The target is a polyketide cyclase from Cellulomonas.

Target sequence: MPTPPEYHLVTRWSLPAGPDRVWQVLADPELSWPRWWPGLTSPWSAEDCALFVLRPVRYGYALRFGLVVTEREPPRRARLAVSGDLVGTGLVSIDPAPGGSTLELDWRVRTTRPWMRRTGPVLAPVFRRAHAHAMRSGCVGLRGYLERVGAP

Starting binder sequence: QKELKILEEKLKELQEFMPSNIEMYEALKKEKEESDDDDESEELEKQLKIALKFYRATVKGYSKTLKKYKKLKKQQ

The predicted pose of the binder on its target:
Amino acid sequence: MPTPPEYHLVTRWSLPAGPDRVWQVLADPELSWPRWWPGLTSPWSAEDCALFVLRPVRYGYALRFGLVVTEREPPRRARLAVSGDLVGTGLVSIDPAPGGSTLELDWRVRTTRPWMRRTGPVLAPVFRRAHAHAMRSGCVGLRGYLERVGAP
Amino acid sequence: QKELKILEEKLKELQEFMPSNIEMYEALKKEKEESDDDDESEELEKQLKIALKFYRATVKGYSKTLKKYKKLKKQQ
Repeated sequence: MPTPPEYHLVTRWSLPAGPDRVWQVLADPELSWPRWWPGLTSPWSAEDCALFVLRPVRYGYALRFGLVVTEREPPRRARLAVSGDLVGTGLVSIDPAPGGSTLELDWRVRTTRPWMRRTGPVLAPVFRRAHAHAMRSGCVGLRGYLERVGAP
Repeated sequence: QKELKILEEKLKELQEFMPSNIEMYEALKKEKEESDDDDESEELEKQLKIALKFYRATVKGYSKTLKKYKKLKKQQ
């Protein structure tokens, strides 16, 4: 049996708010992510986990997965477990930077869907591009949301 | 009303998680059965436990969302 492709995906977002405010928005129990992240919905969330559906715009497929916070160090660090169509871990860090903060997402995941596993050796570059597009959309969305939440 | 439609969409999405959870669980179980490395096998066991947690979260989410939907629909 061939081993499914493993993906190591690192993304950095430059955000116009400090780590405390970014953490407050991302860790809000009322889960704001679908309101600012295009292509992302969530049918259910609870204190320690949330279920997500990500539909990368232009790519014609959906990923259904959950995120669980397995370690927390507010407002700077979190470790996430990923399960569902993706399995693996994510490391989140939020560091102060000029003008606000830098958020880093370090994902180490593999796919569990049979069609993605079968096509992974050929389509890995497409999946990486879809991920990059989704992350850019998330960054733009969060930047705009942080500006709106700050207004009365 | 719009709130009922939102709940209907959430129920449909939660139902769609069930096949994905099953496929994921079977894939992980097969990987663990084929592993000869103790460290890899231990990590796969941790991943299987998290997979079960997500399955249970999906079932719980569906049940609570359905309850909310039924309550709101009775108010119509």

All structures here are computational predictions, and every effect is judged from the modelled interface rather than measured.

## Round 1: Met24 and Lys64

The binder's Met24 goes to Ile and its Lys64 to Pro. The methionine lies against the target's Gly84 and Thr112, the lysine against Trp44. Introducing the pair sharply decreases predicted affinity, and the model can no longer place the binder reliably. Proline probably disrupts the second helix, though Ile24 may share the blame. The starting design remains our template.

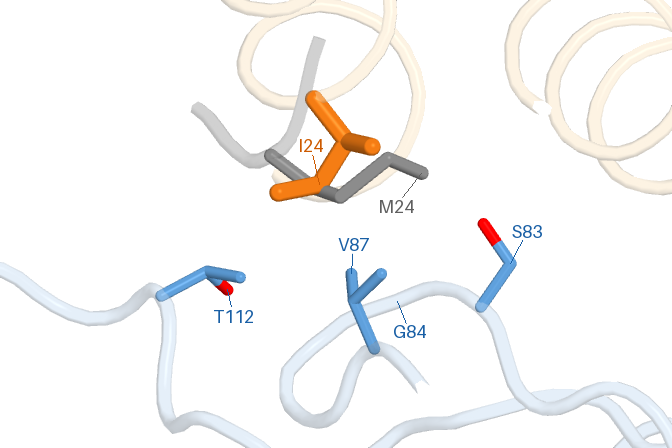
Met24 to Ile near the target's Ser83, Gly84, Val87 and Thr112, with the old side chain gray, the new one orange and target residues blue. Here and below, any dashes link polar atoms that lie close in one sampled model; the text counts only contacts that most of the models share.

## Round 2: Leu44, Phe54, Gly61 and Lys64

The binder's second helix takes Leu44 to Tyr, Phe54 to Ile, Gly61 to Ala and Lys64 to Leu. Phe54 covers the target's Leu51, Gly66 and Ser83, Leu44 grazes Arg110, and Gly61 brushes Trp44, where Lys64 also rests. The set is expected to leave the complex essentially unchanged, so the template stays. Ile54 trades Leu51 for Val68, Tyr44 remains peripheral, and Ala61 meets Trp44 as Leu64 lets go. These exchanges may simply cancel.

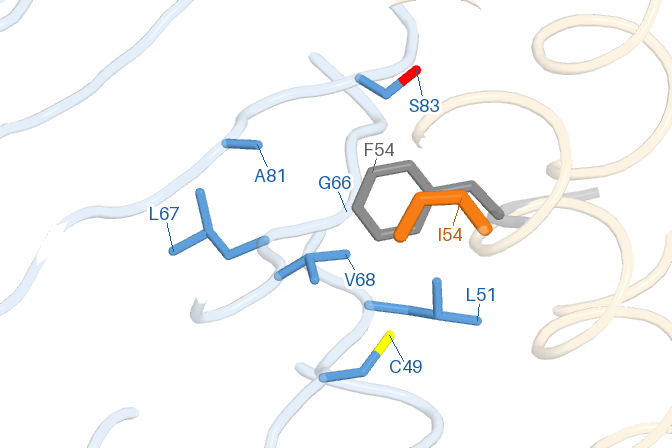
Phe54 to Ile, with the target's Leu51, Gly66, Val68 and Ser83.

## Round 3: Phe17, Ala27, Leu28 and Gln47

Here we have Phe17 to Tyr, Ala27 to Leu, Leu28 to Ile and Gln47 to Leu. Phe17 sits among the target's Pro43, Leu51, Phe52, Val53, Arg64 and Phe65, while Ala27 skims Thr112 and Arg117. Leu28 and Gln47 touch Val87, and Gln47 hydrogen-bonds to Arg110. The variant's predicted affinity falls steeply, with no trustworthy binding mode, and it is dropped. Burying a hydroxyl in that largely nonpolar patch could be costly, but the other mutations cannot be excluded.

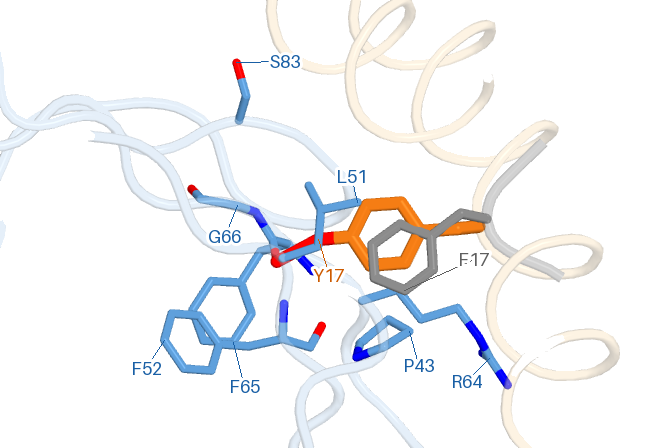
Phe17 to Tyr among the target's Pro43, Leu51, Phe52, Arg64 and Phe65.

## Round 4: Glu13 and Gly61

Glu13 goes to Met and Gly61 to Trp. The glutamate rests on the target's Pro43, hydrogen-bonds to Thr41 and forms a salt bridge with Arg55; the glycine hardly reaches Trp44. Introducing these mutations decreases predicted affinity, and neither is kept. Met13 lies against Thr41, Pro43 and Val53 but cannot replace the polar bonds. Trp61 contacts the target's Trp44, while the binder's Lys64 loses that contact and its Lys53 leaves Val68. Either lost charge pairing or added bulk could be responsible.

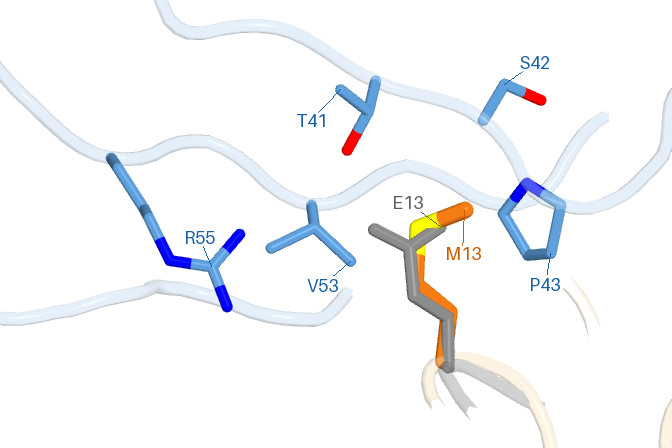
Glu13 to Met beside the target's Thr41, Pro43, Val53 and Arg55.

## Round 5: Lys10, Glu13, Leu14 and Met24

The first helix takes Lys10 to Leu, Glu13 to Leu, Leu14 to Ile and Met24 to Asn. The first three surround the target's Pro43, with Glu13 also bonded to Thr41 and Arg55, and Met24 covers Gly84 and Thr112. We expect a much weaker complex, so the template stands. Pro43 stays covered, but Leu13 forfeits the polar bonds, Asn24 only grazes Ser83, and the binder's Phe17 slips off Val53. Plausibly, both a charged partner and a nonpolar contact are missed.

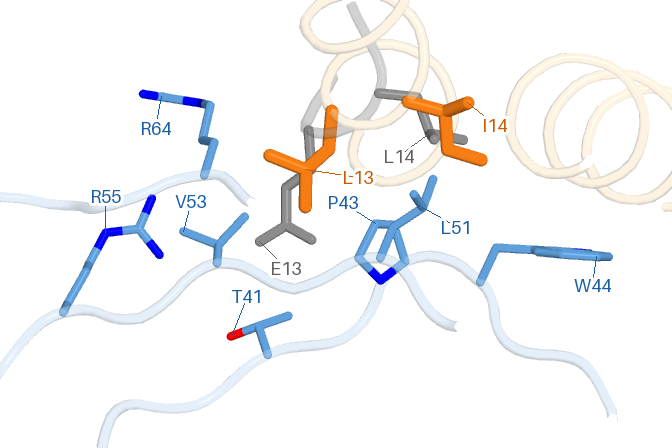
Glu13 to Leu and Leu14 to Ile, near the target's Thr41, Pro43, Val53 and Arg55.

## Round 6: Phe17

Phe17 to Glu, on its own, replaces the ring lodged between the target's Pro43, Leu51, Val53 and their neighbours. Predicted affinity drops drastically, the binder has no dependable placement, and the mutation is discarded. Even with the target's Arg64 nearby, a carboxylate seems a poor substitute: it covers less surface and is expensive to strip of water. This points to Phe17 as an anchor.

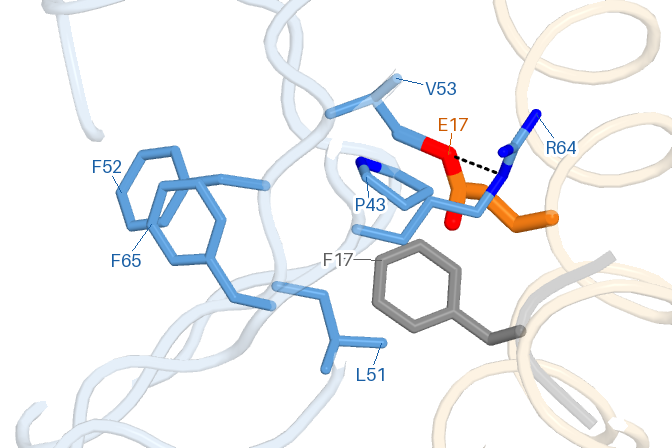
Phe17 to Glu, with the target's Pro43, Leu51, Phe52, Val53, Arg64 and Phe65.

## Round 7: Lys10

Lys10, which leans on the target's Pro43, goes to Asn. Introducing it increases predicted affinity, and this becomes the template. Asn10 still touches Pro43, and the binder's Phe54 picks up Cys49. Shedding a positive charge near an arginine-rich surface may help, although the local contacts offer no clear explanation.

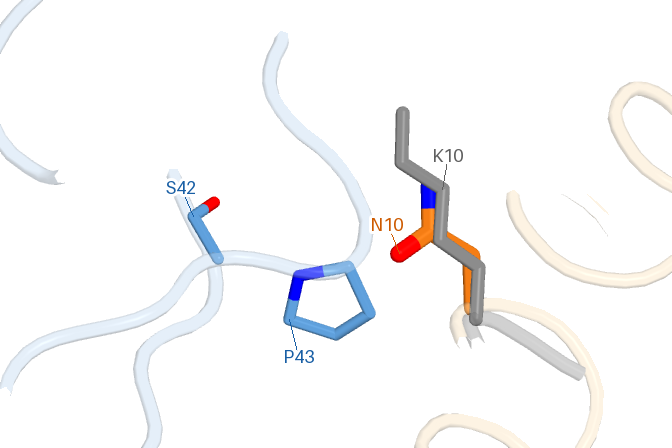
Lys10 to Asn next to the target's Ser42 and Pro43.

## Round 8: Asn21 and Ala27

Asn21 goes to Gln and Ala27 to Met. The asparagine has no consistent partner, and the alanine now touches the target's Thr112. The pair is expected to strengthen the complex, and both enter the template. Met27 keeps Thr112 and extends to Arg117, while Gln21 just reaches Leu51. The longer methionine probably fills spare room, though its contribution is not isolated.

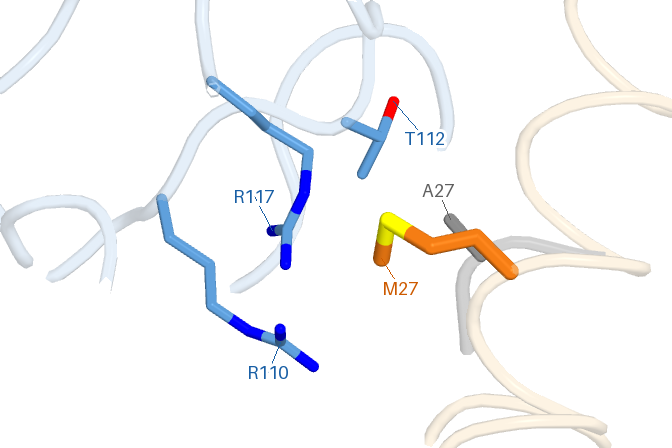
Ala27 to Met near the target's Arg110, Thr112 and Arg117.

## Round 9: Lys64

The binder's Lys64, lying against the target's Trp44, goes to Val. The variant's predicted affinity is maintained, and the template keeps its lysine. Valine meets the same ring, which suggests that the contact depends on the hydrocarbon part of the side chain rather than its charge.

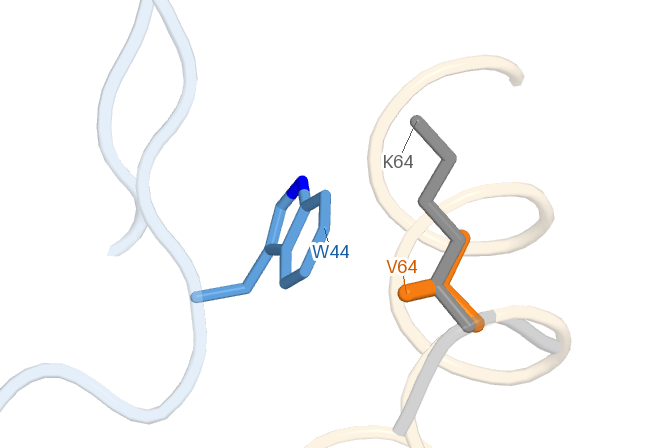
Lys64 to Val against the target's Trp44.

## Round 10: Gln15, Met24, Lys53 and Lys64

Gln15 to Glu, Met24 to Val and Lys53 to Phe accompany Lys64 to Val. Gln15 has no regular contact, and Met24 touches the target's Gly84, Val87 and Thr112. Lys53 pairs with Asp48 and rests on Val68, and Lys64 lies on Trp44. Introducing all four raises predicted affinity, giving a new template.

Phe53 exchanges the salt bridge for packing against Cys49 and Val68. Val24 retains Gly84 and Thr112, Val64 retains Trp44, and Glu15 stays off the interface. Val64 was neutral alone, so the gain probably lies elsewhere, perhaps in the new ring or the binder's more negative charge.

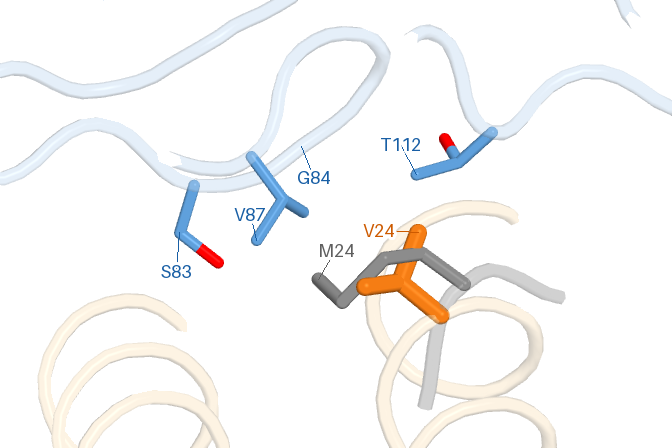
Met24 to Val, with the target's Ser83, Gly84, Val87 and Thr112.

## Round 11: Glu16

Glu16 to Asp shortens a side chain that lies along the target's Arg64 and forms a salt bridge with it. This is expected to leave the complex about as stable, and it is not adopted. Asp16 preserves both interactions, presumably because the flexible arginine accommodates either length.

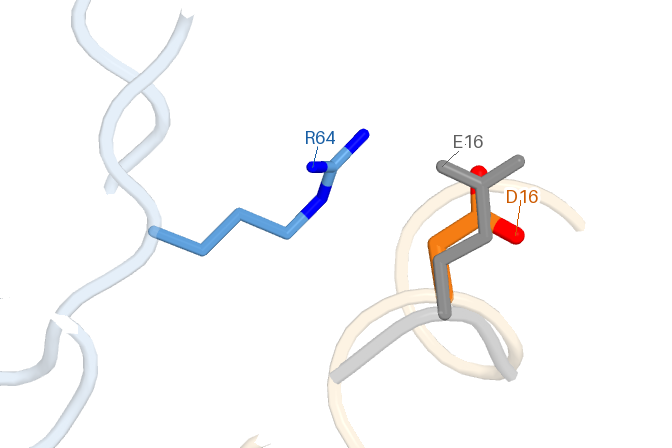
Glu16 to Asp beside the target's Arg64.

## Round 12: Phe53 and Phe54

Phe53 goes to Met and Phe54 to Ala. The former touches the target's Cys49 and Val68, and the latter spans Leu51, Gly66, Leu67, Val68 and Ser83. Predicted affinity holds about level, and the template is unchanged. Met53 keeps Val68, while Ala54 makes only glancing contacts. The binder's Ala57, however, gains Cys49 and a backbone hydrogen bond to Trp44, so the helix may compensate by settling closer. Neither ring appears indispensable.

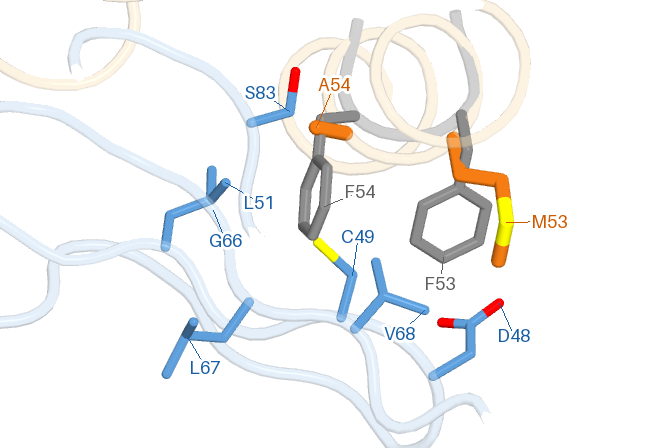
Phe53 to Met and Phe54 to Ala, over the target's Cys49, Leu51, Gly66, Val68 and Ser83.

## Round 13: Asn10, Ile50, Ala57 and Gly61

The mutations are Asn10 to Trp, Ile50 to Gln, Ala57 to His and Gly61 to Gln. Asn10 contacts the target's Pro43, Ile50 sits on Val68 and Ala81, and Ala57 and Gly61 lightly touch Trp44. Introducing them greatly decreases predicted affinity, and none is retained. Trp10 finds no stable partner, Gln50 only skims Ala81 and Ser83, and the binder's Glu13 loses a salt bridge it has been making to Arg64. His57 and Gln61 both contact Trp44, but that evidently cannot offset the losses, and may even crowd the helix.

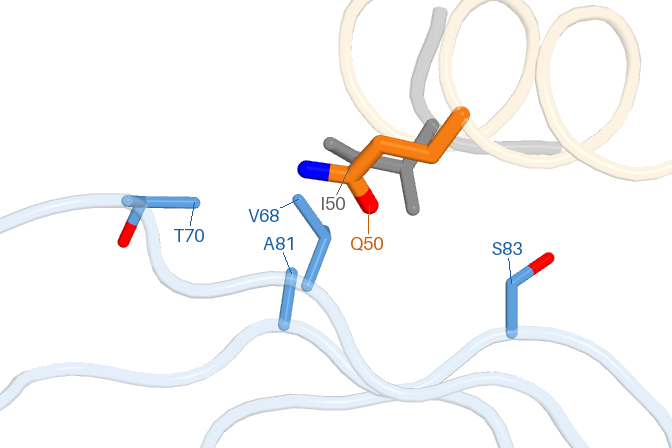
Ile50 to Gln near the target's Val68, Thr70, Ala81 and Ser83.

## Round 14: Glu16, Gln47 and Phe54

Glu16 goes to Ile, Gln47 to Asp and Phe54 to Leu. Glu16 pairs with the target's Arg64, Gln47 touches Val87 and hydrogen-bonds to Arg110, and Phe54 stretches from Leu51 across Gly66 and Val68 to Ser83. The prediction is a stronger complex, and all three join the template. Ile16 still lies along Arg64, Asp47 keeps Val87, and Leu54 covers Gly66, Val68 and Ser83. With a salt bridge and a hydrogen bond gone, the contacts do not explain the gain; leucine may simply fit more comfortably.

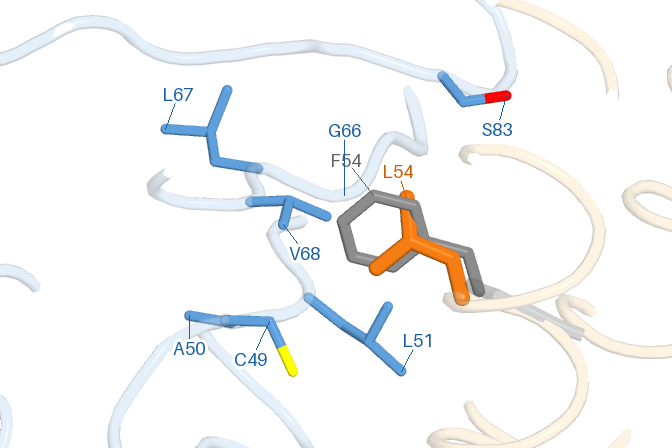
Phe54 to Leu, with the target's Leu51, Gly66, Leu67, Val68 and Ser83.

## Round 15: Glu31

Glu31 to Met replaces a carboxylate that bridges the target's Arg110 and Arg117. The variant's predicted affinity is essentially maintained, and the template keeps Glu31. Met31 contacts the target's Pro4 instead. Either that compensates, or the salt bridges contribute little, as is common for pairs exposed to water.

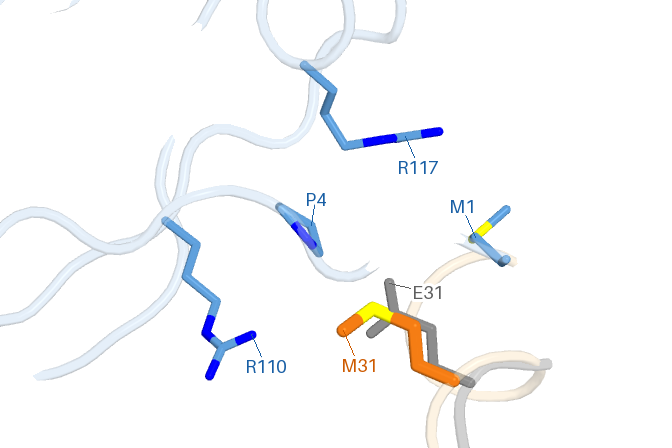
Glu31 to Met near the target's Pro4, Arg110 and Arg117.

## Round 16: Asp39 and Ala57

Asp39 goes to Glu and Ala57 to Val. The aspartate has no lasting contact, and the alanine brushes the target's Trp44 and Cys49. Introducing the pair leaves predicted affinity about the same, so neither is taken up. Glu39 remains uninvolved, and Val57 presses on Cys49 while the binder's Ile50 loses Val68, possibly an even trade.

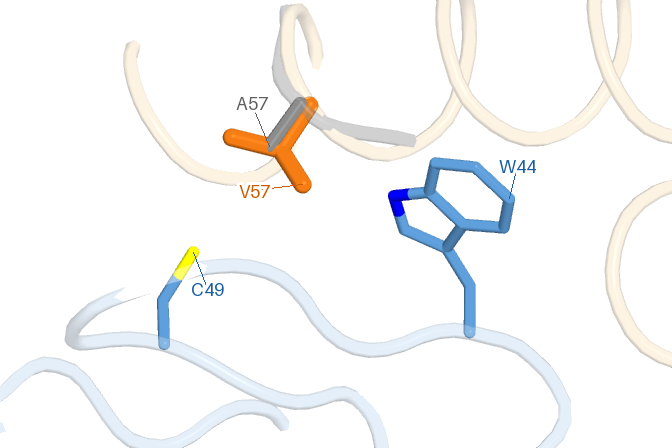
Ala57 to Val beside the target's Trp44 and Cys49.

## The resulting design

The best design is the round 14 template, which accumulates the mutations of rounds 7, 8, 10 and 14. It has a confidently modelled interface and is predicted to bind far better than the starting binder.

Final binder sequence: QKELKILEENLKELEIFMPSQIEVYEMLKKEKEESDDDDESEELEKDLKIALFLYRATVKGYSVTLKKYKKLKKQQ

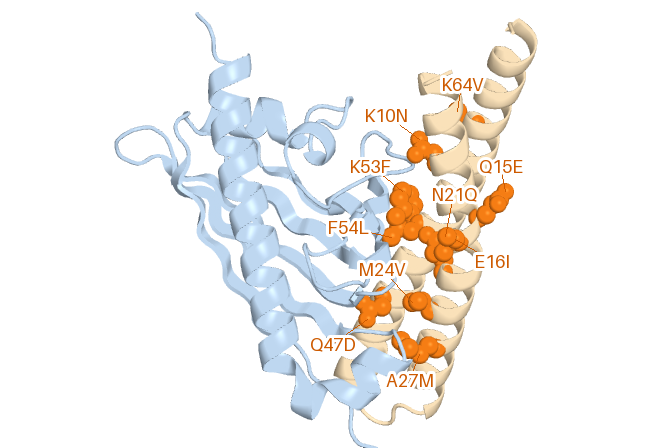
The whole final complex, with the target pale blue, the binder pale orange and side chains that differ from the start as orange spheres.

## What this target wants

The predictions favor a largely nonpolar binder face laid across the target's strands. The clearest anchor is Phe17, in the patch around the target's Pro43, Leu51, Val53, Arg64 and Phe65. Around it, the favored binder has Asn10 and Leu14 on Pro43, Val24 on Gly84, Met27 on Thr112, Ile50 on Val68 and Ala81, Phe53 on Cys49 and Val68, and Leu54 over Gly66, Val68 and Ser83. Position 54 need not be aromatic, and either lysine or valine serves at 64.

Among the charges, Glu13 looks most worth keeping, paired with the target's Arg55 and Arg64, although it was never mutated alone. The salt bridges from binder positions 16, 31 and 53 appear replaceable.

Above all, the predictions argue against an acid at position 17. On less direct evidence, from combined mutations, they also disfavor tyrosine there, polar amides at 24 and 50, large side chains at 61 facing the target's Trp44, and proline within the second helix.